A nanobody against a sesame SUMO protein, side chain by side chain

An arginine stands out on a strand of the small ubiquitin-related modifier 1-like protein from Sesamum, a long, positively charged side chain in an otherwise aromatic run of tyrosine, tyrosine, arginine and phenylalanine. That strand, a neighbouring helix and nearby loops formed the site for the nanobody variants compared here. Nothing was measured experimentally: all structures and binding effects were computational predictions.

The target sequence: MRPGETSNGKKPNHDQSIVSKIALSIKSQDGDEVYYRFPRDKRLQHLFTSYCKQKKLNYDAIAFVYDGQRVKASKTPLEMEMEDGDSIDAMMHQDGGGYALVMT

The starting nanobody: QVQLQESGGGLVQPGGSLRLSCAASGFTFGILIMSWVRQAPGEGREWVSGISVATGAKDYADSVKGRFTIARDNVKNTLYLLMDSLKSDDTAVYYCAKEDYDSDNGVEIIHASWGQGTQVTVSS

This is the structural model for those sequences.
Amino acid sequence: MRPGETSNGKKPNHDQSIVSKIALSIKSQDGDEVYYRFPRDKRLQHLFTSYCKQKKLNYDAIAFVYDGQRVKASKTPLEMEMEDGDSIDAMMHQDGGGYALVMT
Amino acid sequence: QVQLQESGGGLVQPGGSLRLSCAASGFTFGILIMSWVRQAPGEGREWVSGISVATGAKDYADSVKGRFTIARDNVKNTLYLLMDSLKSDDTAVYYCAKEDYDSDNGVEIIHASWGQGTQVTVSS
């Protein structure tokens, strides 16, 4: 038996390079919802970039919101304490704050 | 448009087994990943398992590892989920989904037209 294998109950063993993935969704303002399977330790920038690529949106025009707060793309699901099945809102800014230019 | 049709659900006792089927229609050569997603009453949707159409590589949620087996039949263009050692916690509507893989970002994208699915009920 190697150290750390069963001593912490159901906690994943980090020193075995096991990456846990969770289901996350991105929900647009029109109610469309896209589901992803995404690693807990991967930066959300990759998720947001993939969403914008798939939807043919300008990344700079989209705010991603989780639990009422804008999500920093440098964060990971683990750092944000996201759980399996959680949803992130994608919001297109239409005000005078500089986002209107992507509405061609 | 890809159409997905699930079947094979039913009522089963704990410890029992079921095989779910998903028939896919439309263009299949470009489909990278097919998967199963489930939704229990009052719960969000939970990804269960996926299989790469091109490579046959498989993955499973921790909650079903060792009990469920995903498989695909290229000739019939049919996805299967073999469920063994069923527990009451497996009770849910099961949906078939198509996944795309964005290799530039390393992201698995789950596309599903959430239809009726197929009901699995595990009760004593």

Residues are numbered sequentially along each chain, without an antibody numbering scheme. At the start, the binder's CDR3 loop lay along the target strand, with Glu108 and Ile110 making backbone hydrogen bonds to that arginine, Arg37, and to Tyr35, respectively. An earlier stretch of the loop met the target helix between His46 and Gln54. Each trial was built on, and compared with, the best design so far, called the reference.

The first trial was D102W. The binder's Asp102 had hydrogen-bonded to Ser50 on the target helix and lain against Lys53, forming a salt bridge. The variant was predicted to be a worse binder than the reference and was set aside. It could not be placed on the target with confidence, but a bulky, neutral tryptophan would plausibly be a poor stand-in for a small acid beside a lysine.

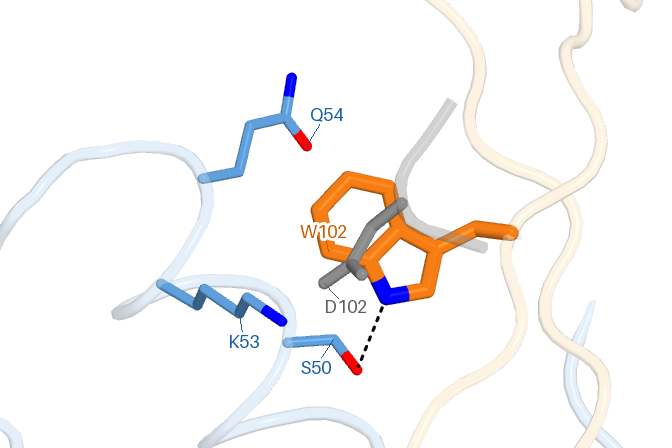
D102W is shown with the old side chain in gray, the new one in orange, and target residues Ser50, Lys53 and Gln54 in blue. Each close-up shows one of several predicted models, with close polar atoms joined by dashes; only those that persist from model to model count as bonds in the text.

Next, V107A trimmed a binder valine that sat between strand and helix, touching the target's Tyr36, Phe38, His46, Leu47 and Ser50. With this substitution the complex was predicted to be more stable, and the variant became the reference. The binder shifted, and Ala107 kept close contact only with Tyr36. Less contact does not explain a gain, though the valine may have strained the loop.

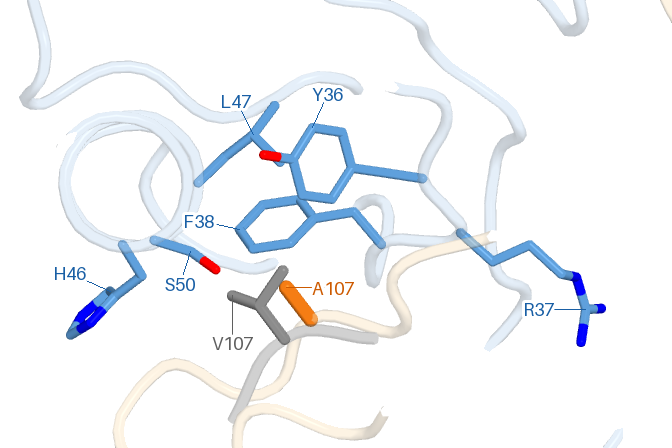
V107A is shown among target residues Tyr36, Phe38, His46, Leu47 and Ser50.

N105T replaced a binder asparagine resting on His46, Thr49 and Ser50 of the target helix. The prediction was that binding would be essentially untouched, so Asn105 stayed. Threonine met the same residues and added a backbone hydrogen bond to the target's Lys42. Either small polar side chain apparently suited this surface.

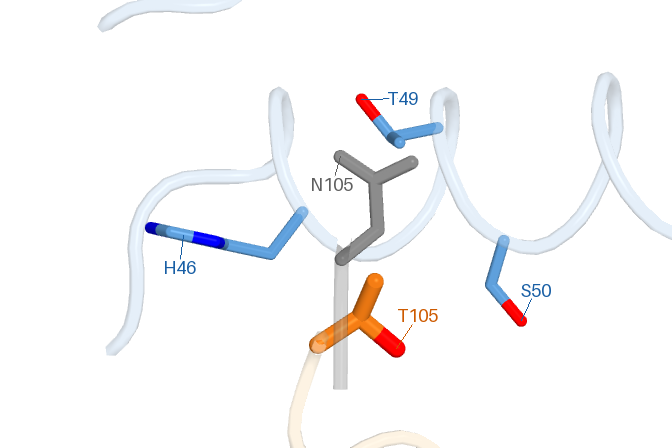
N105T is shown beside target residues His46, Thr49 and Ser50.

The fourth trial combined A107V/E108Y/H111Q. In the reference, Ala107 touched the target's Tyr36, Glu108 formed salt bridges with Lys21 and Arg37, and His111 only grazed Gln54. Carrying all three, the binder was predicted to bind better and became the reference. In a shifted pose, Val107 reached Tyr36 and Phe38, Tyr108 lay against Lys21 and Arg37 with the backbone pairing intact, and Gln111 had no lasting contact. The binder's Glu99 also gained a salt bridge to Arg37. An aromatic ring can sit well on the long stems of basic residues, but no single substitution could be credited here.

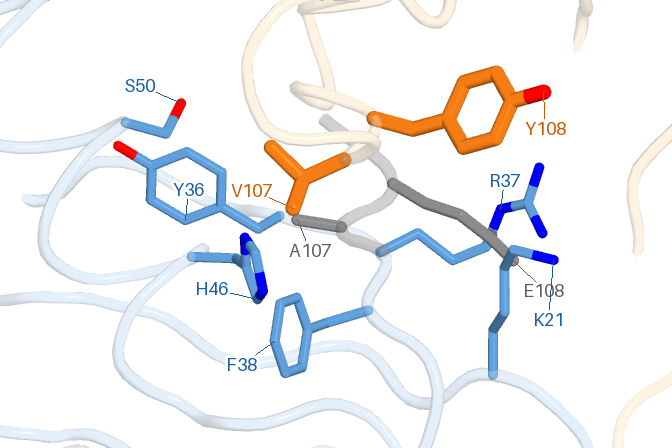
E108Y and A107V are shown with target residues Lys21, Tyr36, Arg37 and Phe38.

V107E/Y108D/I110Y altered the binder residues running along the target strand. Val107 had touched Tyr36 and Phe38, Tyr108 had met Lys21 and Arg37, and Ile110 had covered Tyr35 through Arg37. The set was expected to lower affinity sharply and was dropped. No reliable arrangement of the complex emerged. A charge against aromatic rings or crowding at position 110 could have been responsible, but the effects could not be separated.

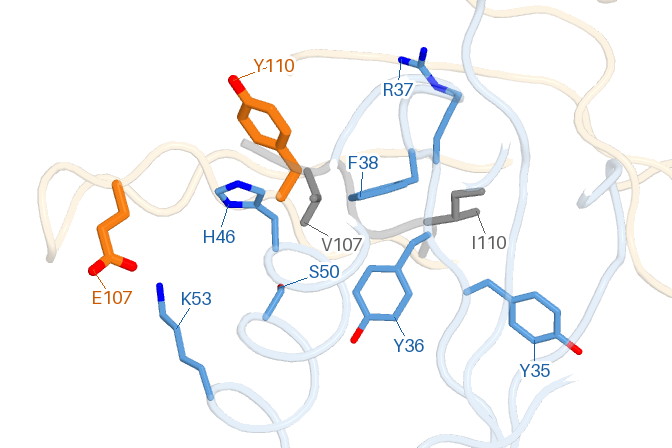
I110Y and V107E are shown near target residues Tyr35 through Phe38, with the variant laid onto the earlier design's pose.

E99W replaced the binder glutamate that lay against the target's Arg37 and paired with its charge. This variant was computed to be a far worse binder, and Glu99 was kept. Tryptophan still touched Arg37, but the salt bridge was gone and the binder moved. Lost charge pairing, added bulk or both probably accounted for the drop.

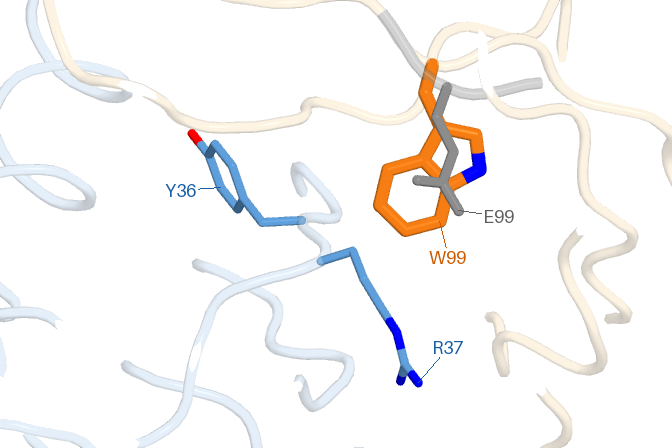
E99W is shown beside target residues Tyr36 and Arg37.

E99R/G106D/Y108D changed that same glutamate, a binder glycine that brushed the target's Lys42, and the tyrosine lying on Lys21 and Arg37. With these substitutions the modelled complex was much less stable, and the reference stood. Asp106 and Asp108 formed salt bridges to Lys42 and Lys21, respectively, while Arg99 found no steady partner. As the pose changed, the binder's Phe29 met the target's Lys53, but framework residues Arg45 and Trp114 lost their packing against Tyr35, as did Trp47 against Arg37. Repulsion between Arg99 and the target's Arg37 was one possible cause among several.

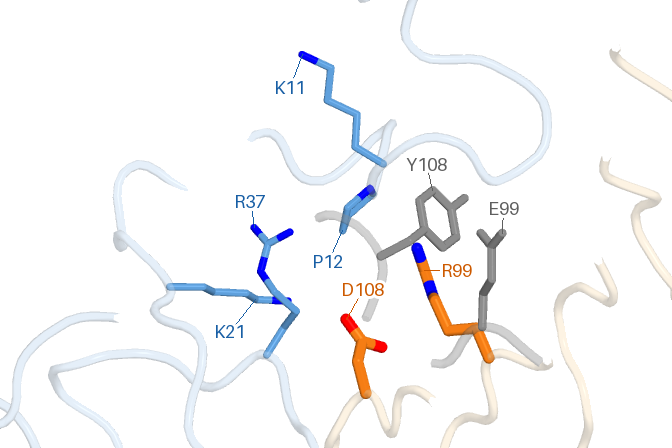
Y108D and E99R are shown with target residues Lys11, Pro12, Lys21 and Arg37, with the old binder laid onto the new pose.

N105S/G106Q/V107W rewrote consecutive binder residues: the asparagine on the target helix, the glycine near Lys42, and the valine against Tyr36 and Phe38. Binding was predicted to be badly compromised, and none was retained. The variant's position on the target was too uncertain to read contacts from. Losing a flexible glycine while adding a large ring may have kept the loop from fitting.

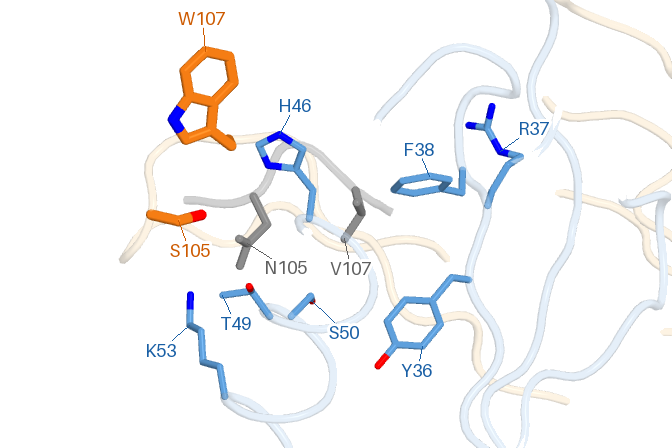
V107W and N105S are shown near target residues Tyr36, Phe38, His46, Thr49 and Ser50, with the variant laid onto the earlier design's pose.

I110L exchanged isomers at a binder position that touched the target's Tyr35, Tyr36 and Arg37. Carrying leucine, the binder was predicted to bind like the reference, which kept its isoleucine. Leu110 lost the Arg37 contact but preserved the backbone bond to Tyr35 and the contact with both tyrosines, which seemed to be enough.

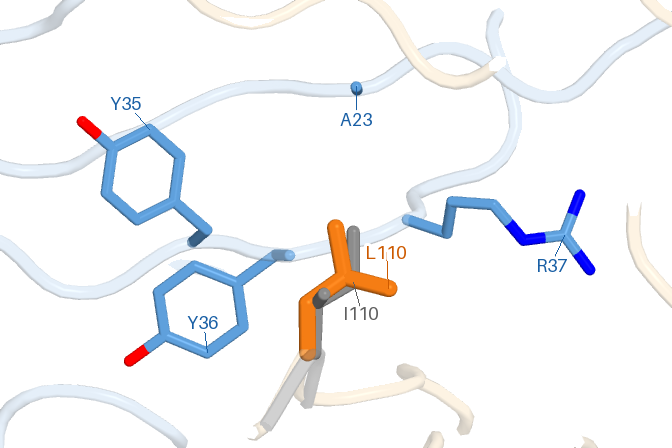
I110L is shown with target residues Ala23, Tyr35, Tyr36 and Arg37.

One position earlier, I109F enlarged a binder isoleucine nestled against the target's Tyr36 and Gln54. The substitution was expected to lower affinity and was not kept. Phenylalanine held those contacts and reached Val34, and the binder's Arg45 gained a backbone hydrogen bond to Tyr35. However, Ile110 lost its contact with Tyr36, suggesting that the ring made room for itself at its neighbour's expense.

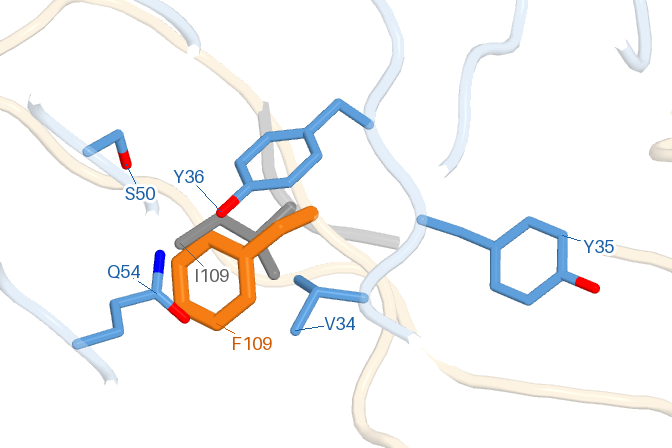
I109F is shown with target residues Val34, Tyr35, Tyr36 and Gln54.

The eleventh trial was V107A again, now alongside Tyr108 and Gln111, with the valine touching the target's Tyr36 and Phe38. The variant was predicted to be a better binder and became the reference. The pose shifted, leaving Ala107 against Phe38. Alanine had now outranked valine in two backgrounds, implying that the fourth trial's gain came from E108Y, H111Q or both.

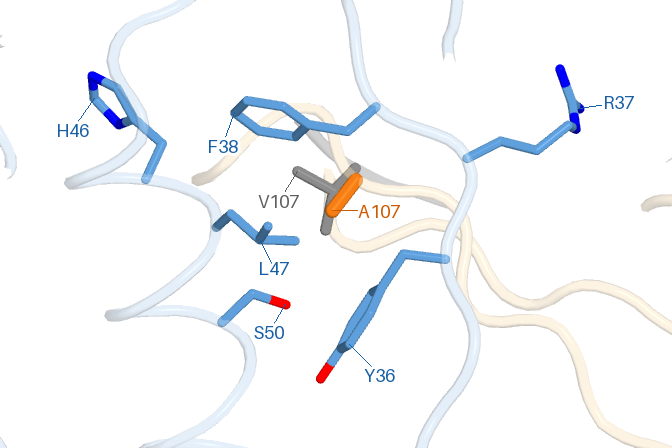
V107A is shown with target residues Tyr36, Arg37, Phe38, Leu47 and Ser50.

A107L then put a larger side chain where the binder's alanine met the target's Phe38. The modelled complex was about as stable as before, so alanine remained. The binder resettled with Leu107 against Tyr36, Phe38, Leu47 and Ser50. There appeared to be room for a bigger residue, although filling it brought no predicted benefit.

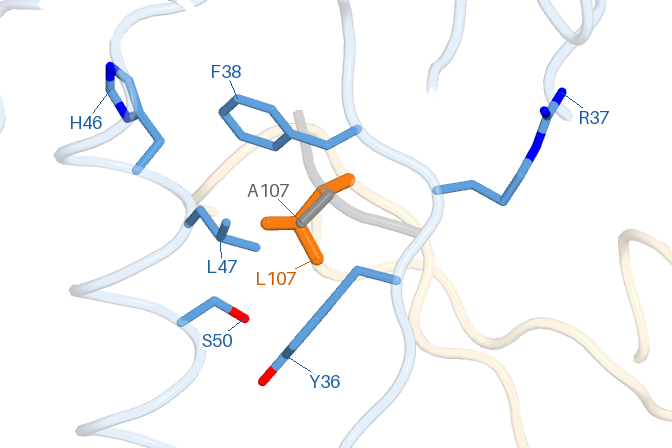
A107L is shown among target residues Tyr36, Phe38, Leu47 and Ser50, with the old binder laid onto the new pose.

D102Q put a longer, neutral amide in place of the binder aspartate bonded to the target's Ser50 and Lys53. The prediction was that binding would suffer greatly, and Asp102 stayed. Gln102 only skimmed Tyr36, Ser50 and Gln54. In the altered pose, the binder's Asp104 and Asn105 took up hydrogen bonds to Ser50, but Asp104 lost its own salt bridge to Lys53, and Arg45 its hydrogen bond to Tyr35. Asp102 probably helped hold the whole loop in register.

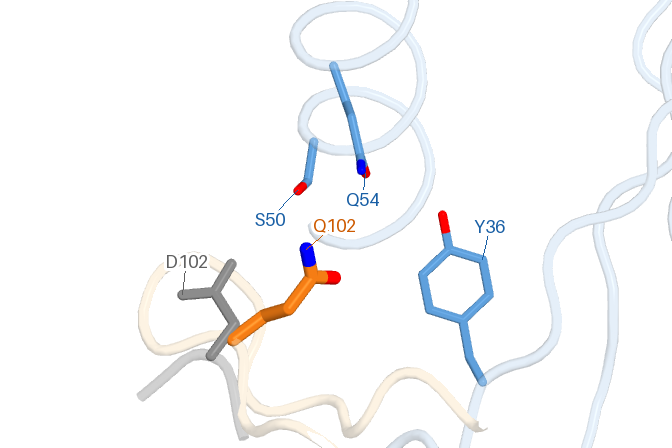
D102Q is shown near target residues Tyr36, Ser50 and Gln54, with the old binder laid onto the new pose.

Y108N swapped the binder ring lying on the target's Lys21 and Arg37 for a short amide. Carrying it, the binder was predicted to bind better, and this became the reference. Asn108 kept the contact and backbone pairing with Arg37 while hydrogen-bonding to Lys21 and the backbone of Ser17. The binder's Ile33 and Tyr101 also reached Ser17, and Thr55 bonded to the target's Asp15. The smaller polar residue seemingly let this target loop draw close, outweighing the loss of the Glu99 and Asp104 salt bridges and of Ala107's packing against Phe38.

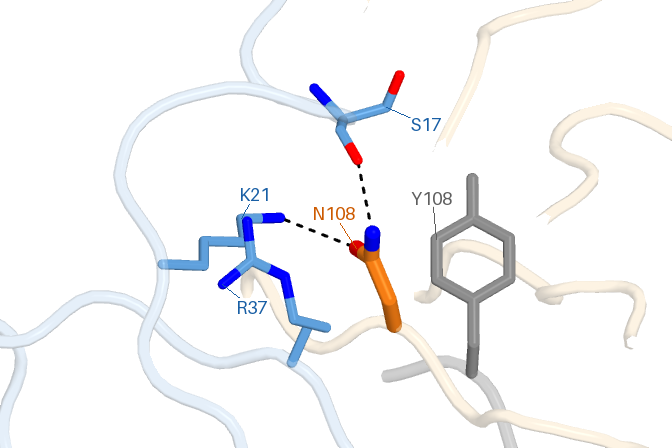
Y108N is shown with target residues Ser17, Lys21 and Arg37.

A107I replaced a binder alanine that by now made only glancing contact with the target's Tyr36, Arg37, Phe38, Leu47 and Ser50. It was expected to lower affinity greatly and was discarded. Isoleucine pressed against Tyr36, Phe38, Lys42, Leu47 and Ser50, and the binder's Asp104 regained its salt bridge, but Tyr101 left Ser17 and Gly106 lost a backbone bond to Lys21. Since leucine had been tolerated, albeit before Y108N, shape was a likelier cause than size. Isoleucine and valine both branch right next to the backbone, which restricts how a loop can bend.

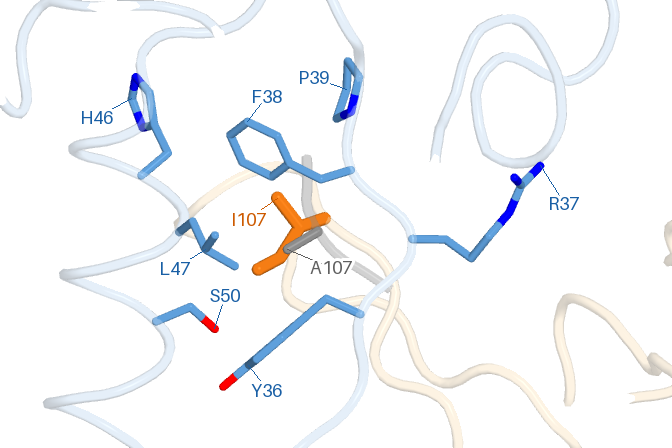
A107I is shown among target residues Tyr36, Phe38, Leu47 and Ser50.

D102T put a hydroxyl-bearing side chain in place of the binder aspartate that engaged the target's Ser50 and Lys53. The variant was predicted to be a far worse binder, and the reference held. Thr102 touched Ser50 and kept the hydrogen bond, but the salt bridge disappeared and the binder's Asn105 lost its packing against the helix. With tryptophan and glutamine also faring poorly, the negative charge looked like the important feature.

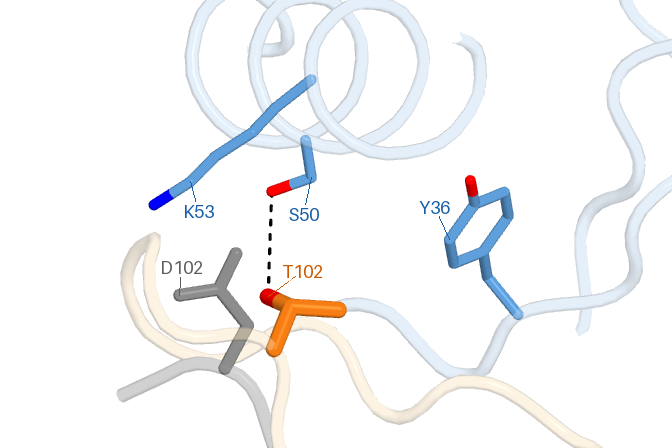
D102T is shown with target residues Tyr36, Ser50 and Lys53.

The best design overall was the one from the Y108N trial. It differed from the start by V107A/E108N/H111Q and was predicted to bind far better.

Its sequence: QVQLQESGGGLVQPGGSLRLSCAASGFTFGILIMSWVRQAPGEGREWVSGISVATGAKDYADSVKGRFTIARDNVKNTLYLLMDSLKSDDTAVYYCAKEDYDSDNGANIIQASWGQGTQVTVSS

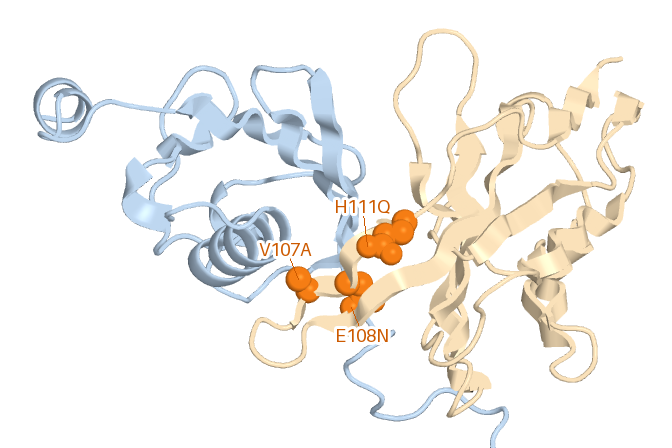
The whole final complex is shown with the target in pale blue, the binder in pale orange, and the side chains that differ from the start as orange spheres.

For this target, the predictions favored a CDR3 that paired its backbone with Arg37 and Tyr35 through binder positions 108 and 110. Asparagine did best at 108, where it could also bond to the target's Ser17 and Lys21 while CDR1 and CDR2 met the same loop. Aliphatic side chains suited the target's tyrosines, with isoleucine at 109 and isoleucine or leucine at 110. Framework residues Arg45, Trp47 and Trp114 also lay against the strand, though they were never varied. Facing the helix, the predictions favored aspartate at 102 to engage both Ser50 and Lys53, and a small polar residue such as asparagine or threonine at 105. At 107, alanine was enough and leucine was tolerated.

The predictions disfavored neutral replacements for Asp102, valine or isoleucine at 107, phenylalanine at 109 and tryptophan in place of Glu99. Combinations that brought acids or much greater bulk into positions 106 to 108 also fared badly, although the blame could not be assigned within them. Extra contact from one side chain was a poor guide to predicted binding, especially when other parts of the binder lost their hold in exchange.